Fitting an antibody to a receiver domain

A hydrophobic helix bordered by charged side chains poses two problems for a binder: it must cover the nonpolar surface closely, and it must leave the nearby charges either partnered or exposed to water. That is the chemistry of this site on a response regulator receiver domain-containing protein from Balneolaceae.

The target sequence is: MEVIMAKKIMLVEDDPLLAIVEEKLITKLGYKVVGKAQSGEEALRIISEIDPDIVIMDVQLAGDLDGIETTLQLHEKHQELPVIFLSGDDNAHVLHRAKQAGCIDFLLKPVSLGALSEPLEKAVKTLSSQTNFAA

The starting antibody Fv is: VH: EVQLVQSGAEVKKPGASVKVSCKASGYTFTSSRIHWVRQAPGQGLEWIGYINPRNGKTTYRRKFQGRVTMTADTSTSTVYMELSSLRSEDTAVYYCARIGHVPDWELKAYWGQGTLVTVSS VL: DVQVTQSPSSLSASVGDRVTITCRSSQSIDSEDYISLLSWYLHKPGKAPQLLIYETSKRVSGVPDRFSGSGSGTDFTLTISSLQPEDFATYYCQQTDLNGWTFGQGTKVEIK

Backbone model:
């Protein structure tokens, strides 16, 4: 009998207080935060090392890459890794860029416990579909 | 070394506006939100709001909405807080502040030295 | 709106005393649809506020271990186990959520 393990979350958020709050929300929903980064460059490095199941990606990040540019680079090597964007801005250009990068969902900050639940469930279903088809 | 250096004291009449600057150094300016907090004489600390310097987006405490404007200038690494329609109760020391991440995900707070704004006839 | 109330508003103490300051929030820091953080600051006249404790009990690097924080739900405590001359100051609790910061009204710790 296999123990069902919590899905592993990579959290990419450049505001350290928000990152603490977001990690607590994610944990309360039954997921495990296995890595955190403040920049796209740091996220790309860490993701290769820890192999997360899902990425929660703030669009605004420290460093030279934003979260959408980071996701484009991430998907070059991890094409099927689900990404949920968080953003303080939902104008048409940001939404278009997010769709082109490929995401499970796009959430306007600030996010609540309830707002994260459905996108995370959707990401889990996407992972299950990938595993079922590959088997 | 992270530093937040604020502009000097200001004396204003009721009904005027004041614009306080906060120059940041020692870190990537666009990587952290800048908060503004004030303390009136004999009173506690009061949060005003924050600005995200990367995109200029702001969040203000409801009490200040309509009277406060925060802006950022990335070319000078400087944040501004403007408070309009000043009243005597706006007399306070105004601080800018940043919460930074250090190794091992510990938090560290960095505050400007404060700017005294006096509103009097 | 979150409200944060400190008790007492002031106290007098001697060097070496154990000092306890309490903080009560109008809303639990962890409830069905709400997560927030509780922090403690020290503030002396003419100086910027100094963060002592974050996330209820985590000491900022360099803060002496005589400072400790505890609590859950709506009730939180800052304890100074043996008051030192440099500890006479005003102390603030702060609740942080996704909407911003809320400070308590402060507790002034004065020399007896």
């Amino acid at each position: 009998m296999e123990v069902i393990m919590a899905k592993k979350i990579m959290l990419v958020e450049d505001d350290p207080l928000l990152a603490i709050v977001e990690e607590k929300l994610i944990t309360k929903l039954g997921y495990k935060v296995v890595g955190k980064a403040q920049s796209g460059e740091e996220a790309l490095r860490i993701i290769s090392e820890i192999d997360p199941d899902i990425v929660i990606m703030d669009v605004q990040l420290a460093g030279d890459l934003d979260g959408i540019e980071t996701t484009l680079q991430l998907h070059e090597k991890h094409q099927e890794l689900p990404v949920i964007f968080l953003s303080g801005d939902d104008n048409a250009h940001v939404l278009h860029r997010a769709k082109q990068a490929g995401c499970i969902d796009f959430l306007l900050k600030p996010v609540s416990l309830g707002a994260l639940s459905e996108p995370l469930e959707k990401a889990v279903k996407t992972l299950s579909s990938q595993t079922n088809f590959a088997a | 070394e992270v530093q937040l250096v604020q502009s000097g004291a200001e004396v204003k009449k009721p009904g005027a506006s004041v614009k306080v600057s906060c120059k940041a150094s020692g870190y990537t300016f666009t990587s952290s939100r800048i908060h503004w907090v004030r303390q009136a004489p004999g009173q506690g600390l009061e949060w005003i709001g924050y600005i995200n310097p990367r995109n200029g987006k702001t969040t203000y405490r409801r009490k200040f909405q309509g009277r406060v404007t925060m802006t950022a200038d990335t070319s000078t690494s400087t944040v501004y807080m403007e408070l309009s329609s000043l009243r005597s109760e706006d007399t306070a020391v105004y601080y800018c502040a940043r919460i930074g991440h250090v190794p091992d995900w510990e938090l560290k707070a960095y505050w400007g030295q404060g700017t005294l704004v006096t509103v009097s006839s | 709106d979150v409200q944060v109330t400190q008790s007492p508003s002031s106290l007098s103490a001697s060097v070496g005393d154990r000092v306890t300051i309490t903080c009560r929030s109008s809303q639990s820091i962890d409830s069905e649809d709400y997560i927030s953080l509780l922090s403690w600051y020290l503030h002396k006249p003419g100086k910027a506020p100094q963060l002592l404790i974050y996330e209820t009990s985590k000491r900022v690097s360099g803060v002496p271990d005589r400072f400790s924080g505890s609590g859950s739900g709506t009730d939180f405590t800052l304890t100074i186990s043996s008051l030192q001359p440099e500890d006479f100051a005003t102390y603030y609790c702060q609740q942080t959520d996704l909407n911003g910061w809320t400070f308590g009204q402060g507790t002034k710790v004065e020399i007896k």

Antibody residues are marked HC for the heavy chain or LC for the light chain, and unmarked residues belong to the target. Numbering is sequential along each chain. All structures, and all judgments of whether a mutation helps or hurts binding, are computed rather than measured.

At the start, HC Ile99 and HC Leu107 lie against the helix around target Leu17, while LC Ile35 and LC Leu37 cover it near Val21. Salt bridges join HC Arg33 to Asp15, LC Glu55 to Lys24 and LC Asp30 to Lys28. Each trial is compared with the parent sequence, meaning the best design so far, and only improvements are carried forward.

Does HC W105V improve predicted binding to the target? No, it makes it worse. In CDR-H3, HC Trp105 rests against Lys36, Ala37 and Gln38, where a target strand runs into a loop. The valine variant cannot be placed reliably, but its short, branched side chain probably cannot span the surface that the broad indole ring covers.

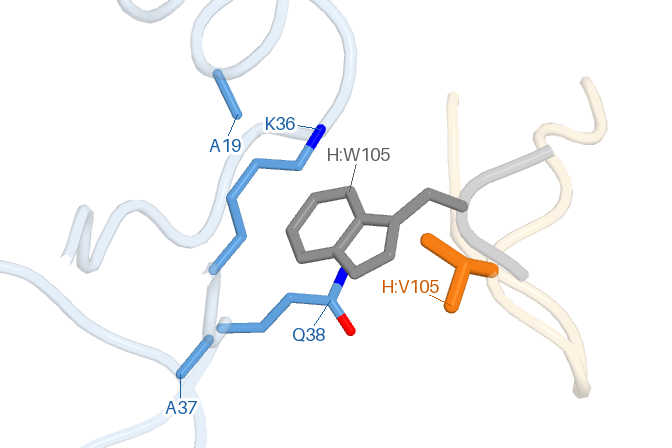
HC W105V, with the old side chain in gray, the new one in orange, and target Ala19, Lys36, Ala37 and Gln38 in blue. Dashes in these pictures mark polar contacts in a single prediction; the text counts only contacts that most of the models share.

Is LC N99Y harmful or helpful to the complex? Harmful, the prediction says. LC Asn99 in CDR-L3 only grazes Pro110. An aromatic ring can pack well against proline, but it needs room, which this loop may not offer. With no dependable structure for the variant, that remains a guess.

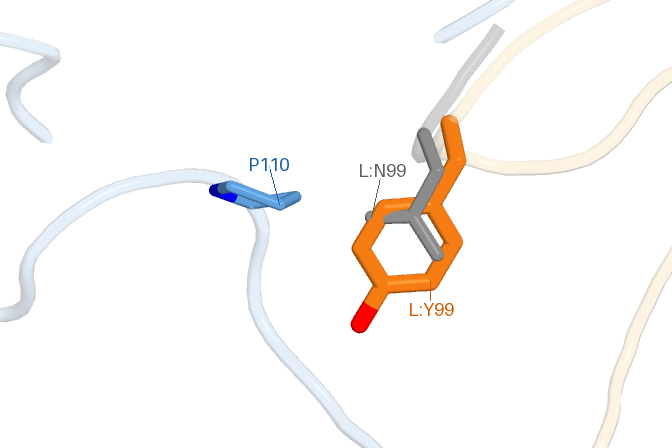
LC N99Y beside target Pro110.

Does the HC L107F variant show enhanced affinity over the parent sequence? No, its predicted affinity is greatly diminished. HC Leu107 in CDR-H3 fits against Pro16, Leu17 and Ile20 on the helix. Phenylalanine is also hydrophobic, but larger and flatter. Its placement is uncertain, though the result suggests that shape matters here.

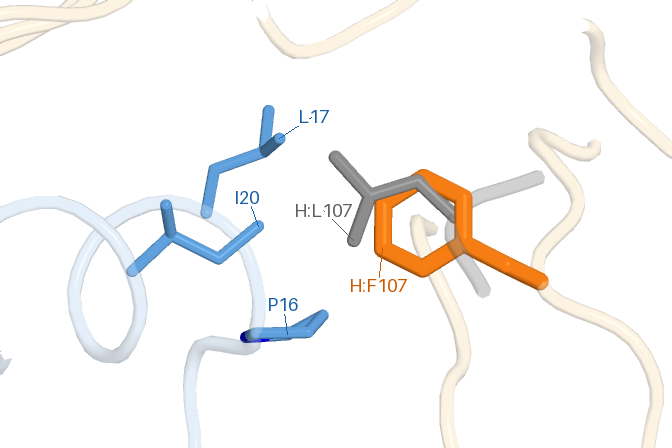
HC L107F with target Pro16, Leu17 and Ile20.

Do LC T56A and LC G100F together improve binding? No, they are predicted to weaken it. Neither LC Thr56 in CDR-L2 nor LC Gly100 in CDR-L3 holds a steady contact with the target, and the variant has no trustworthy pose, so contacts do not explain the loss. Replacing a flexible glycine might distort its loop, but either mutation could be responsible.

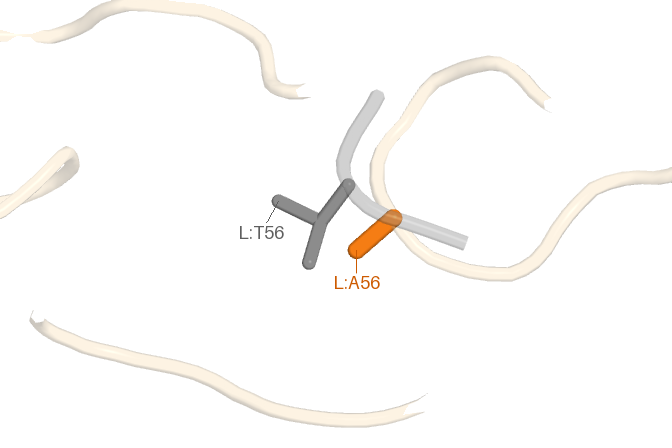
LC T56A, with no target residue close enough to draw.

Is the pairing of HC R33Y and LC L98G harmful or helpful? It is very harmful to the modelled complex. HC Arg33 in CDR-H1 pairs with Asp15 and touches Leu18, while LC Leu98 in CDR-L3 contacts Leu18, Val21, Pro110 and Val111. Tyrosine cannot form that salt bridge, and glycine has no side chain to pack. The new arrangement is unresolved, and the damage cannot be assigned to one mutation.

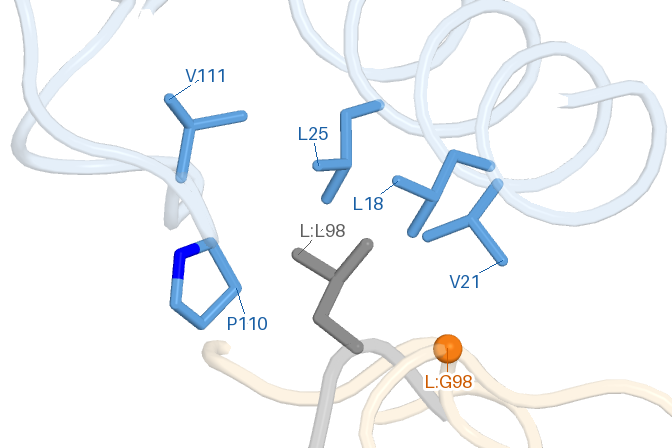
LC L98G with target Leu18, Val21, Leu25, Pro110 and Val111.

Does HC R54G give higher affinity than the parent sequence? No, computed affinity is comparable, so the arginine stays. In CDR-H2, HC Arg54 lies along Gln60 and Leu61 and hydrogen bonds to the Leu61 backbone. Glycine merely brushes Gln60, while HC Thr28 picks up a contact with Ala62. The arginine's contacts may be worth little, or the new one may compensate.

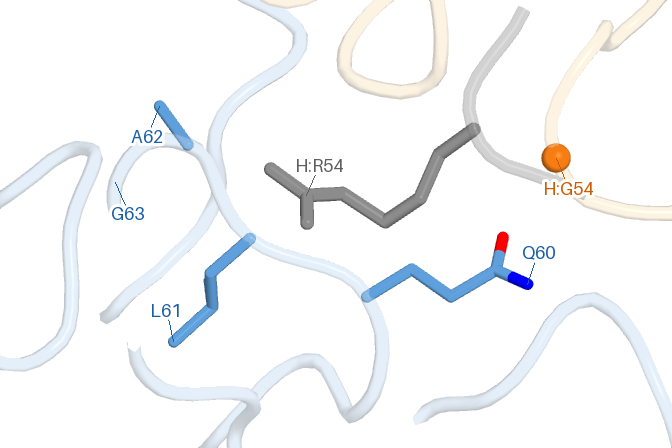
HC R54G near target Gln60, Leu61, Ala62 and Gly63.

Does HC V102T improve binding to the target? Yes, predicted binding improves, and the variant becomes the parent sequence. HC Val102 in CDR-H3 has no lasting target contact, and threonine only just reaches Gln38. Elsewhere, HC Trp105 gains Ala19, while HC Ser31 loses its packing against Ala62 and HC Arg33 against Leu18. A hydroxyl may suit this polar edge better than a methyl group, but the contacts offer no clear explanation.

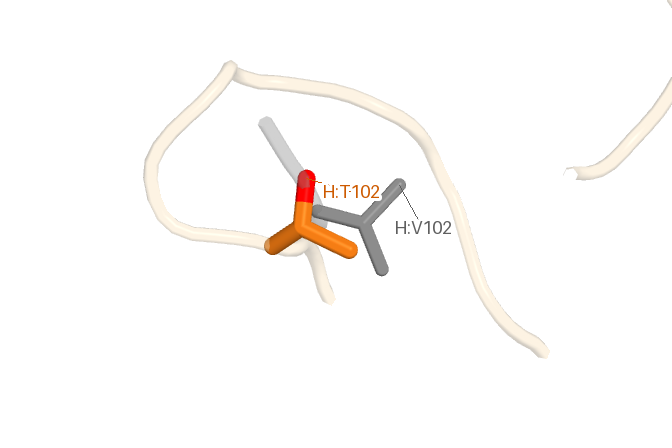
HC V102T, with no target residue within drawing distance.

Are HC I99F and LC E55D harmful or helpful together? Helpful, by prediction, and both are carried forward. HC Phe99 in CDR-H3 meets Leu17 as the isoleucine did, perhaps covering it more fully. In CDR-L2, the shorter LC Asp55 keeps the salt bridge to Lys24 but gives up glutamate's packing against Ile20 and Lys24. This trial alone cannot divide the credit.

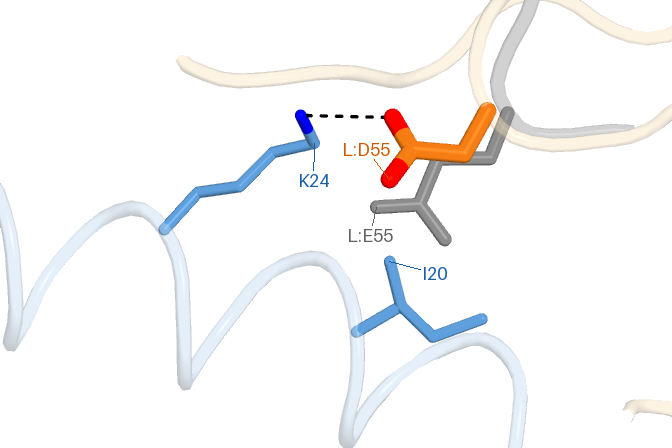
LC E55D with target Ile20 and Lys24.

Does the variant with LC L98G and LC N99Y show enhanced affinity? Yes, predicted affinity is greatly enhanced, and both mutations join the parent sequence. The leucine's packing against Val21, Pro110 and Val111 disappears, leaving LC Gly98 in light contact with Leu17, Leu18 and Val21. LC Tyr99 settles onto Leu18 and Pro110, where the asparagine had no steady hold. Heavy-chain contacts also shift: HC Leu107 gains Ile20, for example, and HC Trp105 loses Pro16.

Each mutation has already appeared in a losing variant, the tyrosine alone and the glycine with HC R33Y. A plausible reading is that removing the leucine gives the neighboring ring the room or flexibility to reach the target, although the parent sequence has also changed since those trials.

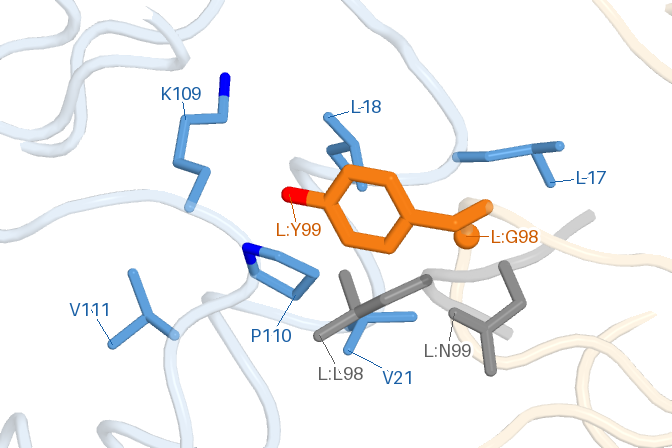
LC L98G and LC N99Y with target Leu17, Leu18, Val21, Lys109, Pro110 and Val111.

Does combining HC H101L with LC Y99N improve binding? No, computed binding gets worse. In CDR-H3, leucine preserves the packing of HC His101 against Pro16 and Gln38 but cannot make its hydrogen bond to Gln38. LC Asn99 still meets Pro110 but lacks the tyrosine's contact with Leu18. HC Lys57 also loses a hydrogen bond to the Gly88 backbone, while HC Phe99 gains Pro16. Any of these losses could contribute.

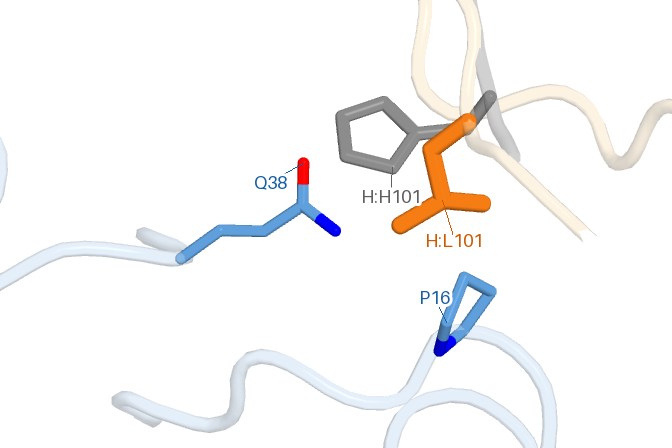
HC H101L with target Pro16 and Gln38.

Are LC D97P and LC G98Y harmful or helpful to the complex? They are predicted to be harmful. In CDR-L3, LC Pro97 rests against Val21, which the aspartate only skimmed, and LC Tyr98 reaches Pro110 and hydrogen bonds to the Val111 backbone. However, LC Tyr99 loses both Leu18 and Pro110. The two rings may compete for one surface, or the proline may reshape the loop.

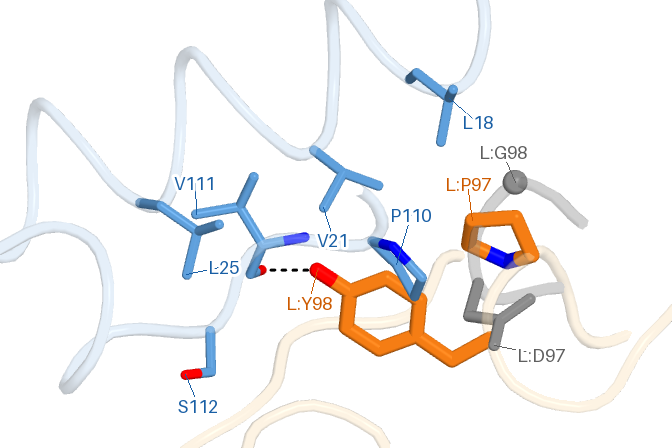
LC G98Y and LC D97P, with the old binder laid onto the new pose, near target Leu18, Val21, Pro110 and Val111.

Does LC D55E enhance affinity over the parent sequence? No, expected affinity is comparable, and the aspartate stays. Glutamate restores packing against Ile20 and Lys24, and both acids form the Lys24 salt bridge. Side-chain length seems to matter little here, which points to HC I99F as the likelier source of the earlier paired gain.

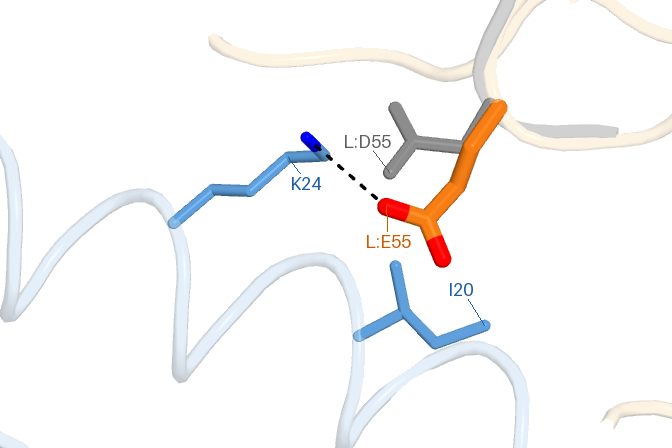
LC D55E with target Ile20 and Lys24.

Do HC S31K and LC Y54W improve binding to the target? No, the prediction is roughly neutral, and neither is kept. HC Ser31 in CDR-H1 sits at the fringe of Asp14, Asp15 and Ala62, whereas lysine lies against Gln38 and Ala62 and hydrogen bonds to Gln38. In the framework, LC Trp54 covers Ile20 as tyrosine did. Other contacts appear, but LC Ser31 loses its backbone hydrogen bond to Lys28. Added contacts need not add up to a better design.

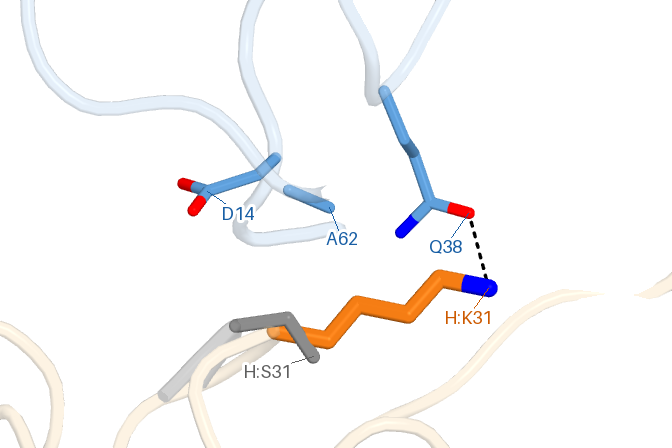
HC S31K with target Asp14, Gln38 and Ala62.

Is LC S31R together with LC D97P harmful or helpful? Very harmful to predicted binding. In CDR-L1, the backbone hydrogen bond from LC Ser31 to Lys28 is lost, as are the faint contacts of LC Asp97 with Leu18 and Val21. Neither replacement engages the target steadily. Arginine may be unwelcome near the target's lysines, and this proline has now appeared in two losing variants, but neither mutation is tested alone.

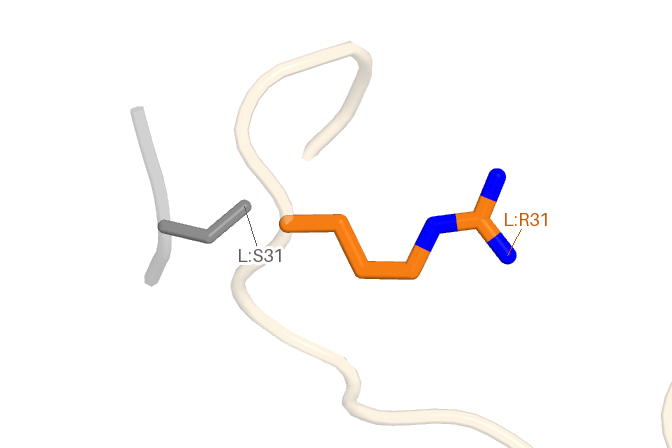
LC S31R, with no target residue near enough to show.

Does the HC G100A variant show enhanced affinity? No, its modelled affinity is comparable, so the glycine remains. Both residues just graze Pro16 from CDR-H3. HC His101 loses its hold on Gln38, while new packing appears elsewhere against Asp15, Val21 and Lys109. The added methyl group seems to be tolerated through small, offsetting adjustments.

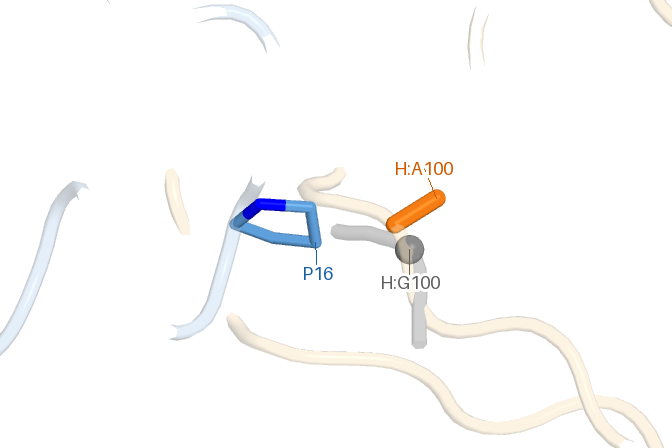
HC G100A beside target Pro16.

Does HC L107G improve binding to the target? No, it makes predicted binding worse. Glycine gives up the leucine's contacts with Pro16, Leu17 and Ile20. The rest of CDR-H3 shifts too: HC His101 loses Pro16, and HC Trp105 trades Lys36 and Ala37 for it. Since phenylalanine also fares poorly here, this position appears to favor a medium-sized aliphatic side chain.

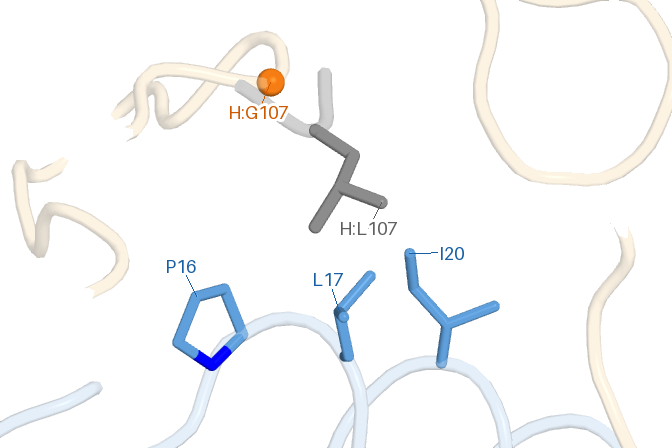
HC L107G with target Pro16, Leu17 and Ile20.

The best design overall carries HC I99F, HC V102T, LC E55D, LC L98G and LC N99Y. It is predicted to bind far better than the starting antibody, and its interface is modelled with confidence.

Its sequence is: VH: EVQLVQSGAEVKKPGASVKVSCKASGYTFTSSRIHWVRQAPGQGLEWIGYINPRNGKTTYRRKFQGRVTMTADTSTSTVYMELSSLRSEDTAVYYCARFGHTPDWELKAYWGQGTLVTVSS VL: DVQVTQSPSSLSASVGDRVTITCRSSQSIDSEDYISLLSWYLHKPGKAPQLLIYDTSKRVSGVPDRFSGSGSGTDFTLTISSLQPEDFATYYCQQTDGYGWTFGQGTKVEIK

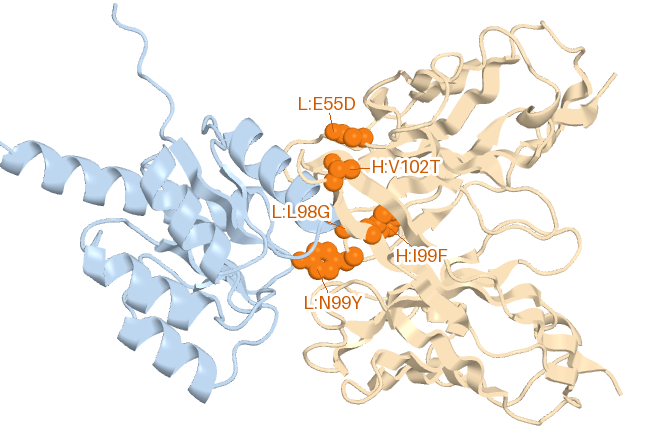
The whole final complex, with the target in pale blue, the binder in pale orange, and side chains that differ from the start as orange spheres.

The predictions favor a closely fitted hydrophobic cover for the target helix: HC Leu107 over Pro16, Leu17 and Ile20, HC Phe99 on Leu17, and LC Ile35, LC Leu37 and LC Tyr54 farther along. They also favor aromatic rings on the flanks, with HC Trp105 across Lys36 to Gln38 and LC Tyr99 on Leu18 and Pro110. That tyrosine is favored in combination with LC Gly98, so the two are best treated as a unit.

Around this core, the favored design matches charges, with HC Arg33 opposite Asp15, LC Asp30 opposite Lys28, and either acid at LC position 55 opposite Lys24. It places polar HC His101 and HC Thr102 near Gln38 and keeps the small LC Ser31 by Lys28. The predictions argue against shrinking HC Trp105, making HC Leu107 much larger or smaller, and, more tentatively, crowding or stiffening CDR-L3 around its tyrosine.